Mutating a minibinder against a recombinase catalytic domain

A tryptophan, with the largest ring system of any amino acid, marks one end of this binding site. It belongs to the target, a resolvase/invertase-type recombinase catalytic domain-containing protein from Actinomycetes. The binder is a 63-residue minibinder with two helices joined by a loop. All structures and effects described here come from computation, and none has been confirmed by experiment.

Target sequence: MTTHFAFAGRVSTEDQQDPQASHHWQIMRAEGLVKPHGEIVREYFDVGQSRSIPWQRRPRAAALLQALKDPDRGFDAVVIGEPQRAFYGNQFGLTFPVFVHYGVHLWVPEIGGPIDPESEAHDLVMSVFGGSSKGEGPRVFRRGF

Starting binder: PRSPKEEIRRIVHRKKDHMLQDARFYPGDGDDPEELDELEDQAEERFERLLAPALRALRERRQ

The two are predicted to dock like this:
Amino acid sequence: MTTHFAFAGRVSTEDQQDPQASHHWQIMRAEGLVKPHGEIVREYFDVGQSRSIPWQRRPRAAALLQALKDPDRGFDAVVIGEPQRAFYGNQFGLTFPVFVHYGVHLWVPEIGGPIDPESEAHDLVMSVFGGSSKGEGPRVFRRGF
Amino acid sequence: PRSPKEEIRRIVHRKKDHMLQDARFYPGDGDDPEELDELEDQAEERFERLLAPALRALRERRQ
Repeated sequence: MTTHFAFAGRVSTEDQQDPQASHHWQIMRAEGLVKPHGEIVREYFDVGQSRSIPWQRRPRAAALLQALKDPDRGFDAVVIGEPQRAFYGNQFGLTFPVFVHYGVHLWVPEIGGPIDPESEAHDLVMSVFGGSSKGEGPRVFRRGF
Repeated sequence: PRSPKEEIRRIVHRKKDHMLQDARFYPGDGDDPEELDELEDQAEERFERLLAPALRALRERRQ
């Protein structure tokens, strides 16, 4: 049985160099994770949206959240390419409960599979990934980190 | 089956590997391009900065 995935991703307006390369890189990372299990059949990719914009205000991410509510959505799980591009600050804690409520797994490359909602390790690392990017100026922490 | 401590280490180590790979192939893919340039020089320090808080938070939850 082949699992059908929806890919979710984002690139900001500040990434003027090559949005297509950014999209390609994120999807390649997601494909590398899901390849033994199934295929990506849908894409929700936001262009020109800052990482600080909550999912409900990103047009394609919001459409994905609505699709989670639809039992005929056409995919079984969601995969992201990079957690720090999908979730900034406390966004993971605010967004992931929607996935859990509708019974749709969220796959993350660094985890190597779906996030386990009962895993303390998964919860803590996803919180740290979002927090490590939040509010810290690149110049101040760049040198010490 | 991995303990929570071992699972945190595994995930954070994989995150470090991904950050190094991003810096080599696509350093401009992000909201903070200057931050990406620094990742190549400081990946080891960043690994420790991710790992220590996660392990500390795990220890605090178990009190």

The tryptophan is the target's W25, with R29 beside it. The site continues past the target's E110 to a largely nonpolar helical stretch that includes A121, L124, V125, V128 and F129. The binder's first helix runs along the site, and the end of its second helix covers part of that stretch. Each candidate mutates the working design, the best binder so far, and is compared with it.

The first candidate changes R to E at position 46 and A to K at position 57. With these installed, the binder is predicted to be superior. Binder R46 only grazed the target, and the glutamate makes no steady contact. The alanine at 57 touched the target's L124, while the longer lysine also reaches V128. That extra coverage may help, though the pose also shifts and binder H18 loses a hydrogen bond to the target's E110. This becomes the working design.

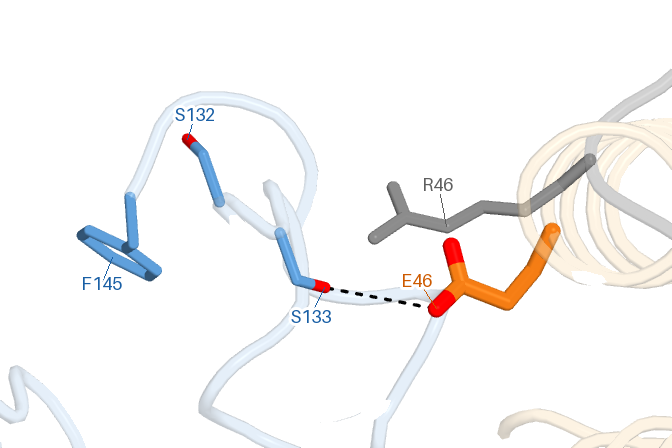
R to E at position 46 near the target's S132, S133 and F145, with the old side chain gray, the new one orange and target residues blue. Dashes in these pictures mark polar contacts in a single prediction; the text counts only contacts that most of the models share.

Next come E to H at position 7, D to N at 29 and E to V at 38. This mutant is expected to bind far less avidly, and it cannot be placed confidently on the target. Only position 7 had steady contacts, lying against the target's A121 and H122 and hydrogen bonding to the latter, so it is the likeliest cause. The working design stays.

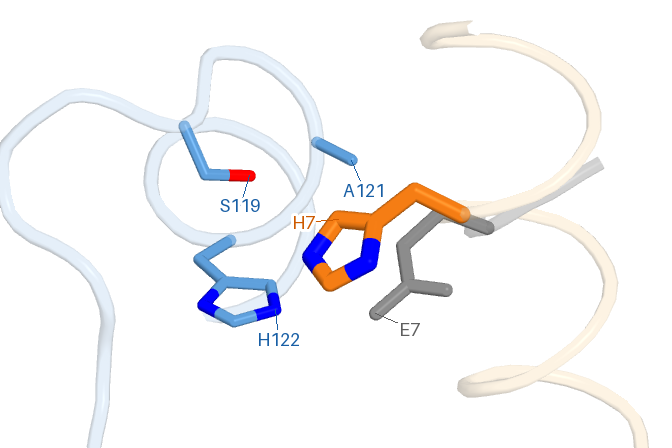
E to H at position 7, overlaid on the earlier pose, with the target's S119, A121 and H122.

Another candidate has R to F at position 10 and I to V at 11. In terms of predicted binding, this is a large step backward, with no reliable pose. Binder R10 hydrogen bonded to the backbone of the target's I111, which a phenylalanine side chain cannot do. Binder I11 nestled among the target's E110, I111, V125 and F129, where the smaller valine may leave a gap. Both mutations are dropped.

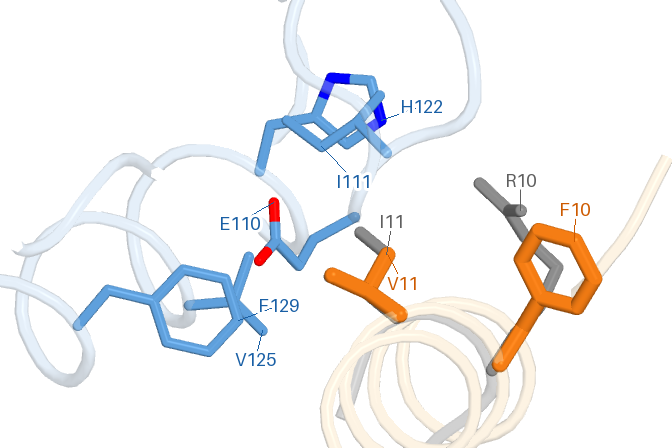
R to F at position 10 and I to V at 11, with the target's E110, I111, V125 and F129.

For E to N at position 38 with R to K at 61, the computed result is weaker binding. Neither residue at 38 holds a contact. Lysine at 61 keeps the salt bridge to the target's D123 but loses arginine's packing against L124, suggesting that charge is only part of this position's job. Binder H18 regains its hydrogen bond, but the candidate is set aside.

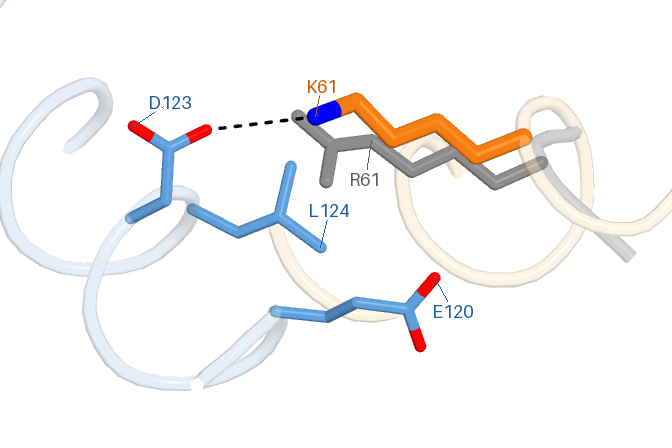
R to K at position 61, with the target's E120, D123 and L124.

With P to T at position 4, F to Y at 25 and Q to E at 42, predicted affinity goes up. Threonine settles against the target's E120 and A121, which proline only brushed. Tyrosine rests on the target's W25, where phenylalanine had no steady hold in the working design. Position 42 trades a hydrogen bond to the target's V140 backbone for a salt bridge with R139. Any of these could contribute, and all three are carried forward.

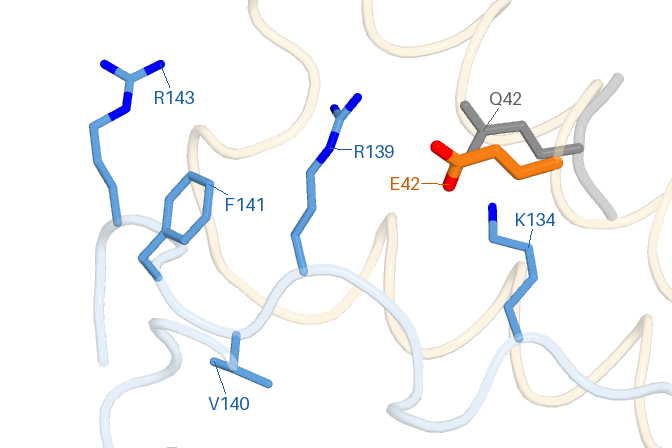
Q to E at position 42, with the target's R139, V140 and F141.

D to R at position 41 with E to A at 45 makes for an essentially unchanged binder in the prediction. Neither position engages the target before or after, which probably explains why removing two negative charges matters so little. The working design is retained.

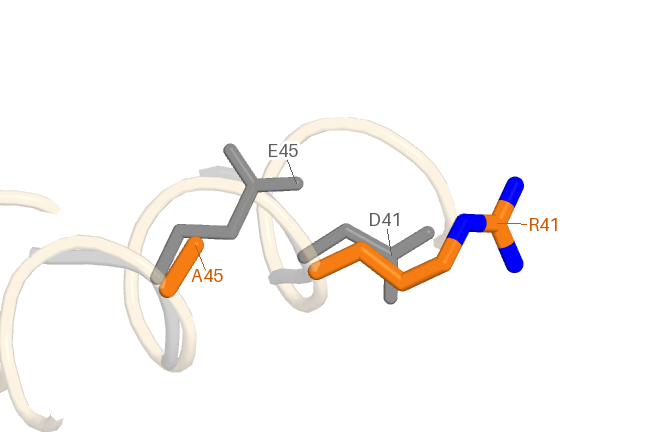
D to R at position 41 and E to A at 45, with no target residue close enough to draw.

With I to N at position 8, R to Y at 14 and E to P at 35, the binder is predicted to be far inferior, and its placement becomes uncertain. Polar asparagine seems a poor match for the target's A121, L124 and V125, which the isoleucine covered. Binder R14 lay against the target's E110 and hydrogen bonded to the I111 backbone. Proline may also disturb the second helix. None is kept.

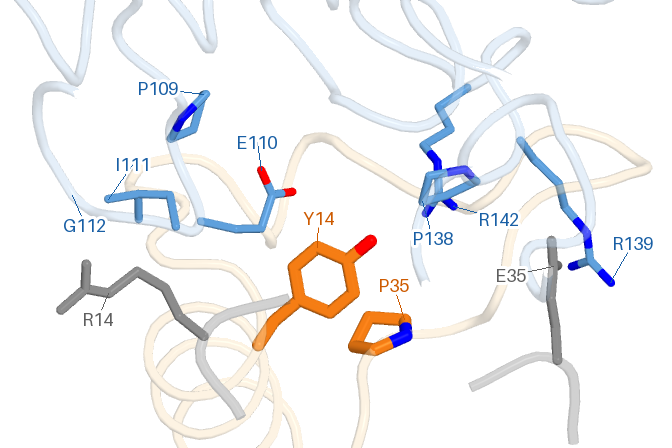
R to Y at position 14 and E to P at 35, overlaid on the earlier pose, with the target's E110, I111 and R139.

The mutant with E to I at position 7, I to H at 8 and R to Q at 24 should bind much less avidly, according to the model, which finds no dependable pose. Position 24 had no steady contact and position 7 touched only the target's A121. Position 8 again receives a polar residue facing a nonpolar patch, a plausible but unisolated cause. The working design stands.

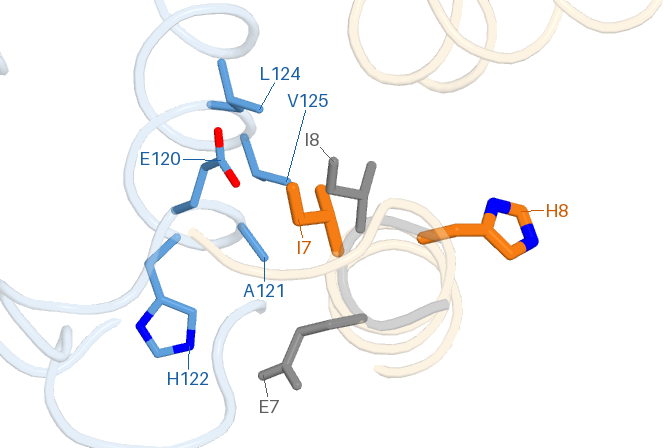
E to I at position 7 and I to H at 8, overlaid on the earlier pose, with the target's A121, L124 and V125.

Changing M to P at position 19, E to L at 38 and R to Q at 61 is a major setback for predicted binding, leaving no trustworthy pose. Neutral glutamine cannot form the salt bridges that binder R61 made with the target's E120 and D123, nor leucine the one binder E38 now makes with the target's R139. Position 19 had no steady contact, but proline could kink the first helix. All three are discarded.

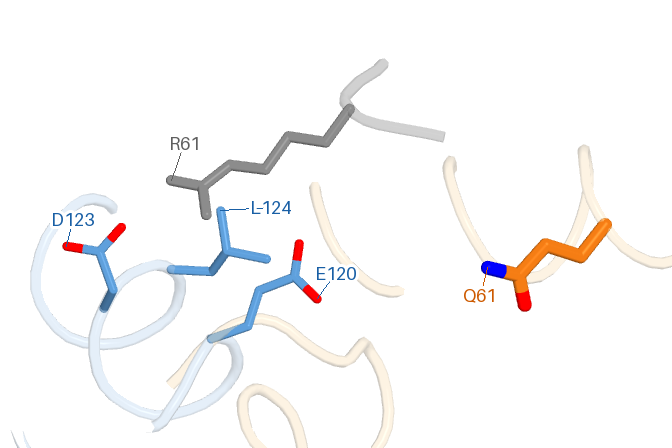
R to Q at position 61, overlaid on the earlier pose, with the target's E120, D123 and L124.

For E to I at position 7, E to W at 42 and L to T at 50, the computation gives far weaker binding and no convincing placement. Binder L50 covered the target's V128 and F129, a job that small, polar threonine seems ill suited to. Tryptophan removes the charge that paired with the target's R139, and position 7 again loses its glutamate. The causes cannot be separated, and nothing is adopted.

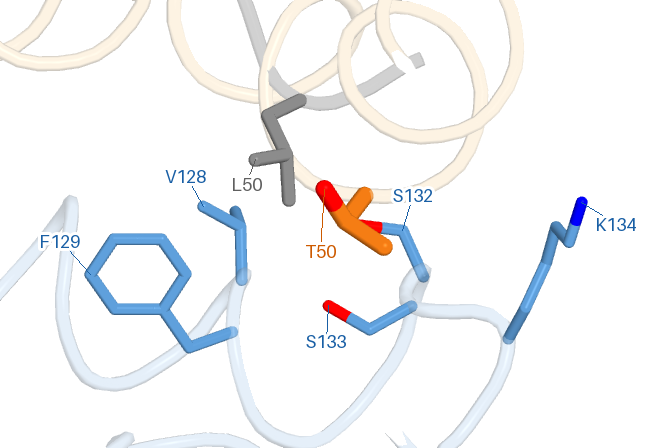
L to T at position 50, overlaid on the earlier pose, with the target's V128 and F129.

With E to R at position 38, E to A at 45 and P to E at 53, predicted affinity rises. Position 38 gives up its salt bridge to the target's R139, binder R61 loses its bridge to the target's E120, and position 45 still has no partner. However, glutamate at 53 lies against the target's V128, which proline hardly reached, and removing a proline may steady the helix. This is the new working design.

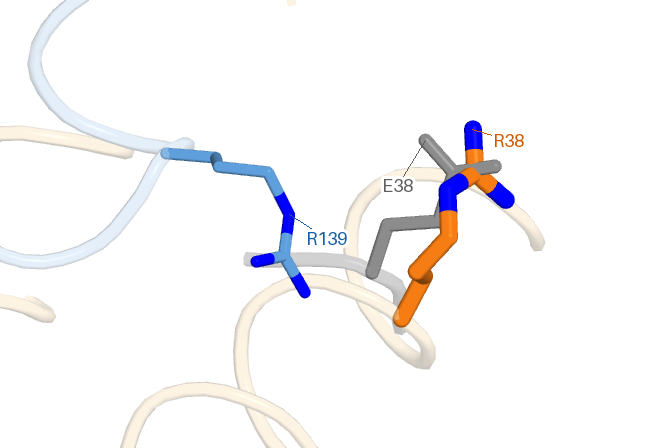
E to R at position 38, with the target's R139.

Y to F at position 26, G to P at 28 and L to A at 39 make for a binder predicted to be about as good. The ring at 26 stays on the target's W25 while exchanging R143 for F145. Position 28 loses a glancing contact, and alanine at 39 no longer reaches the target's V140. Binder D22 gains a hydrogen bond to the target's W25, so small changes may cancel. The working design remains.

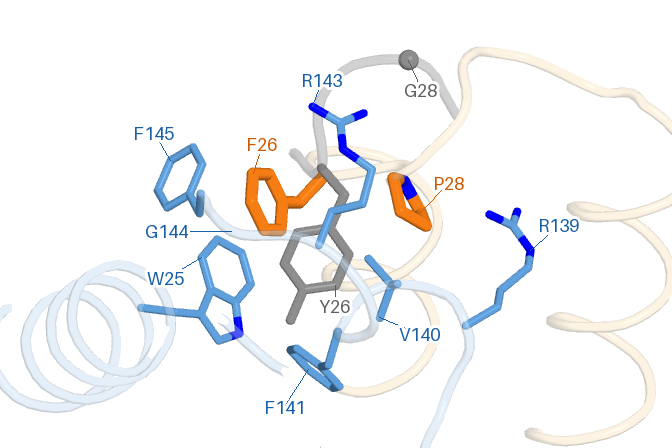
Y to F at position 26 and G to P at 28, with the target's W25, R143 and F145.

With D to Y at position 32, D to R at 37 and R to E at 59, the binder is expected to be equivalent. None of these positions touches the target steadily in either form, so even charge reversals seem tolerated. They are not carried forward.

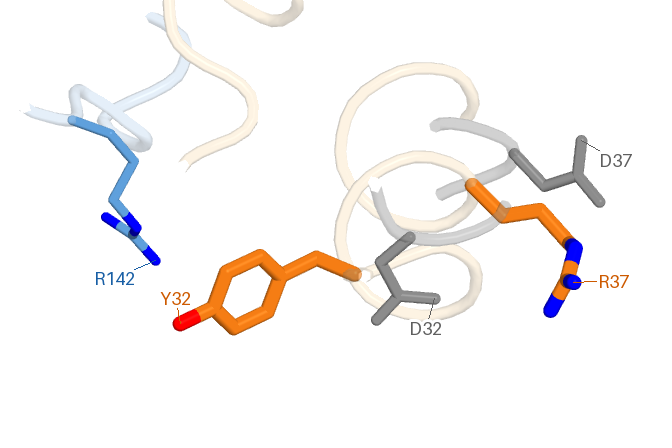
D to Y at position 32 and D to R at 37, with the target's R142.

The mutant with Q to N at position 21, E to Q at 42 and A to M at 54 is predicted to bind far less avidly. Positions 21 and 42 had only marginal contacts. Methionine reaches the target's V125, V128 and F129, but binder L50 comes off the target's V128 and F129, and binder K57 off its L124. The bulkier residue apparently displaces its neighbors where alanine left them room. The candidate is dropped.

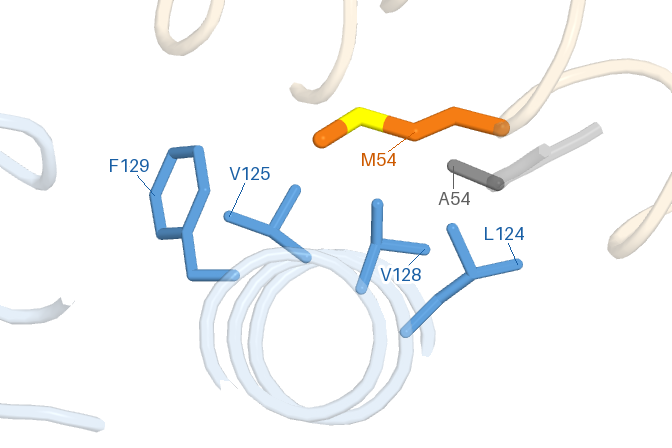
A to M at position 54, with the target's L124, V125, V128 and F129.

In terms of modelled binding, K to T at position 15, M to R at 19 and D to G at 22 are a long step backward. Threonine keeps the packing at 15 but loses lysine's salt bridge to the target's E110 and hydrogen bond to Q84. Position 19 leaves the target's F141, which methionine had come to touch, and glycine forfeits the salt bridge to the target's R29. Binder I11 also slips off the target's F129. The working design holds.

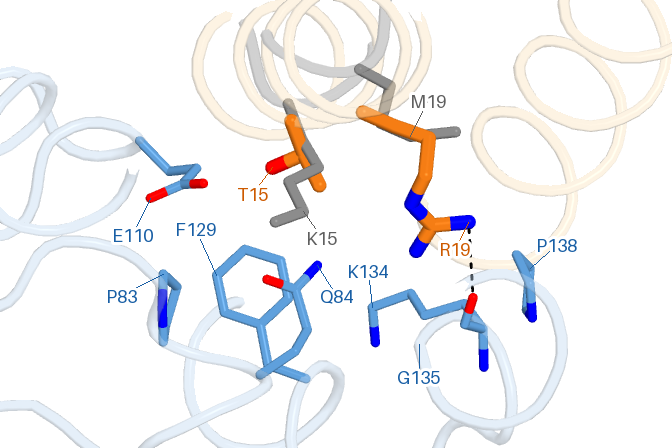
K to T at position 15 and M to R at 19, with the target's Q84, E110 and F129.

For K to T at position 15 with Y to H at 26, computed binding is weaker. Threonine again lacks lysine's polar contacts, while histidine keeps the target's W25 but loses R143. The setback is smaller than before, hinting that positions 19 or 22 added to that loss. Neither mutation is kept.

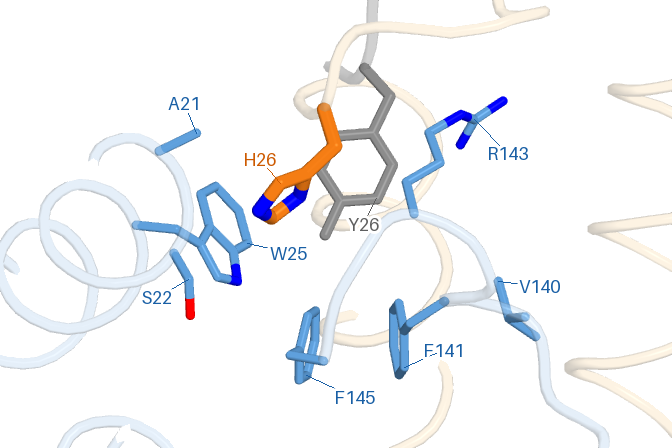
Y to H at position 26, with the target's W25 and R143.

With L to Y at position 39 and E to I at 42, predicted affinity stays about the same. Leucine rested on the target's V140 and glutamate skimmed it, whereas both replacements lean on F141. One nonpolar contact seems to substitute for another, and the working design is unchanged.

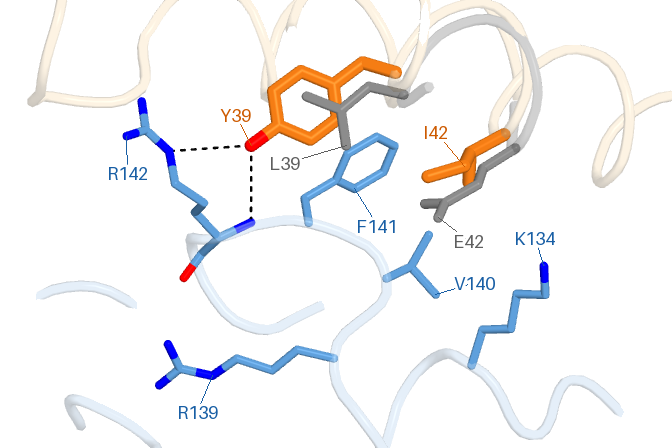
L to Y at position 39 and E to I at 42, with the target's V140 and F141.

The best design overall carries T4, Y25, R38, E42, A45, E46, E53 and K57. It has a confidently modelled interface and is predicted to bind far better than the starting binder.

Final binder: PRSTKEEIRRIVHRKKDHMLQDARYYPGDGDDPEELDRLEDEAEAEFERLLAEALRKLRERRQ

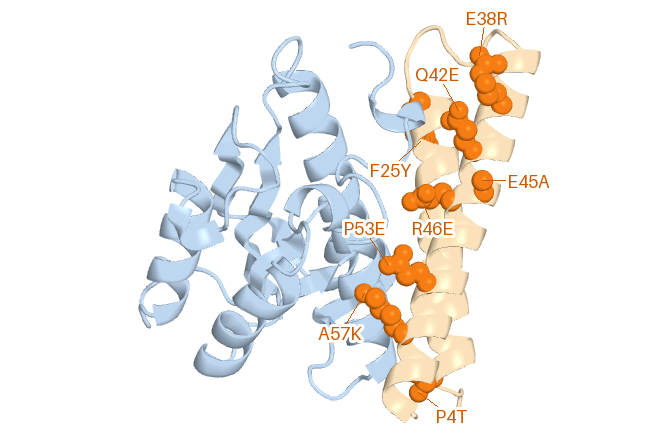
The final complex, with the target pale blue, the binder pale orange and side chains that differ from the start as orange spheres.

Because mutations came in groups, each positional lesson is an inference. The predictions favor nonpolar binder residues I8, I11 and L50 over the target's V125, V128 and F129, with a small residue at 54 and long side chains at 53 and 57 reaching the target's V128. Around this core they favor matched charges: binder K15 with the target's E110, binder D22 with the target's R29, and binder R61 with the target's D123, where arginine also covers L124. Aromatic residues at 25 and 26 suit the target's W25, and binder E7 and R14 are best left alone.

The predictions disfavor polar or smaller replacements in the core, bulk at 54, loss of the lysine at 15 and probably new prolines within the helices. Positions 32, 37, 41, 45 and 59 appear free to vary, and salt bridges to the target's R139 appear dispensable.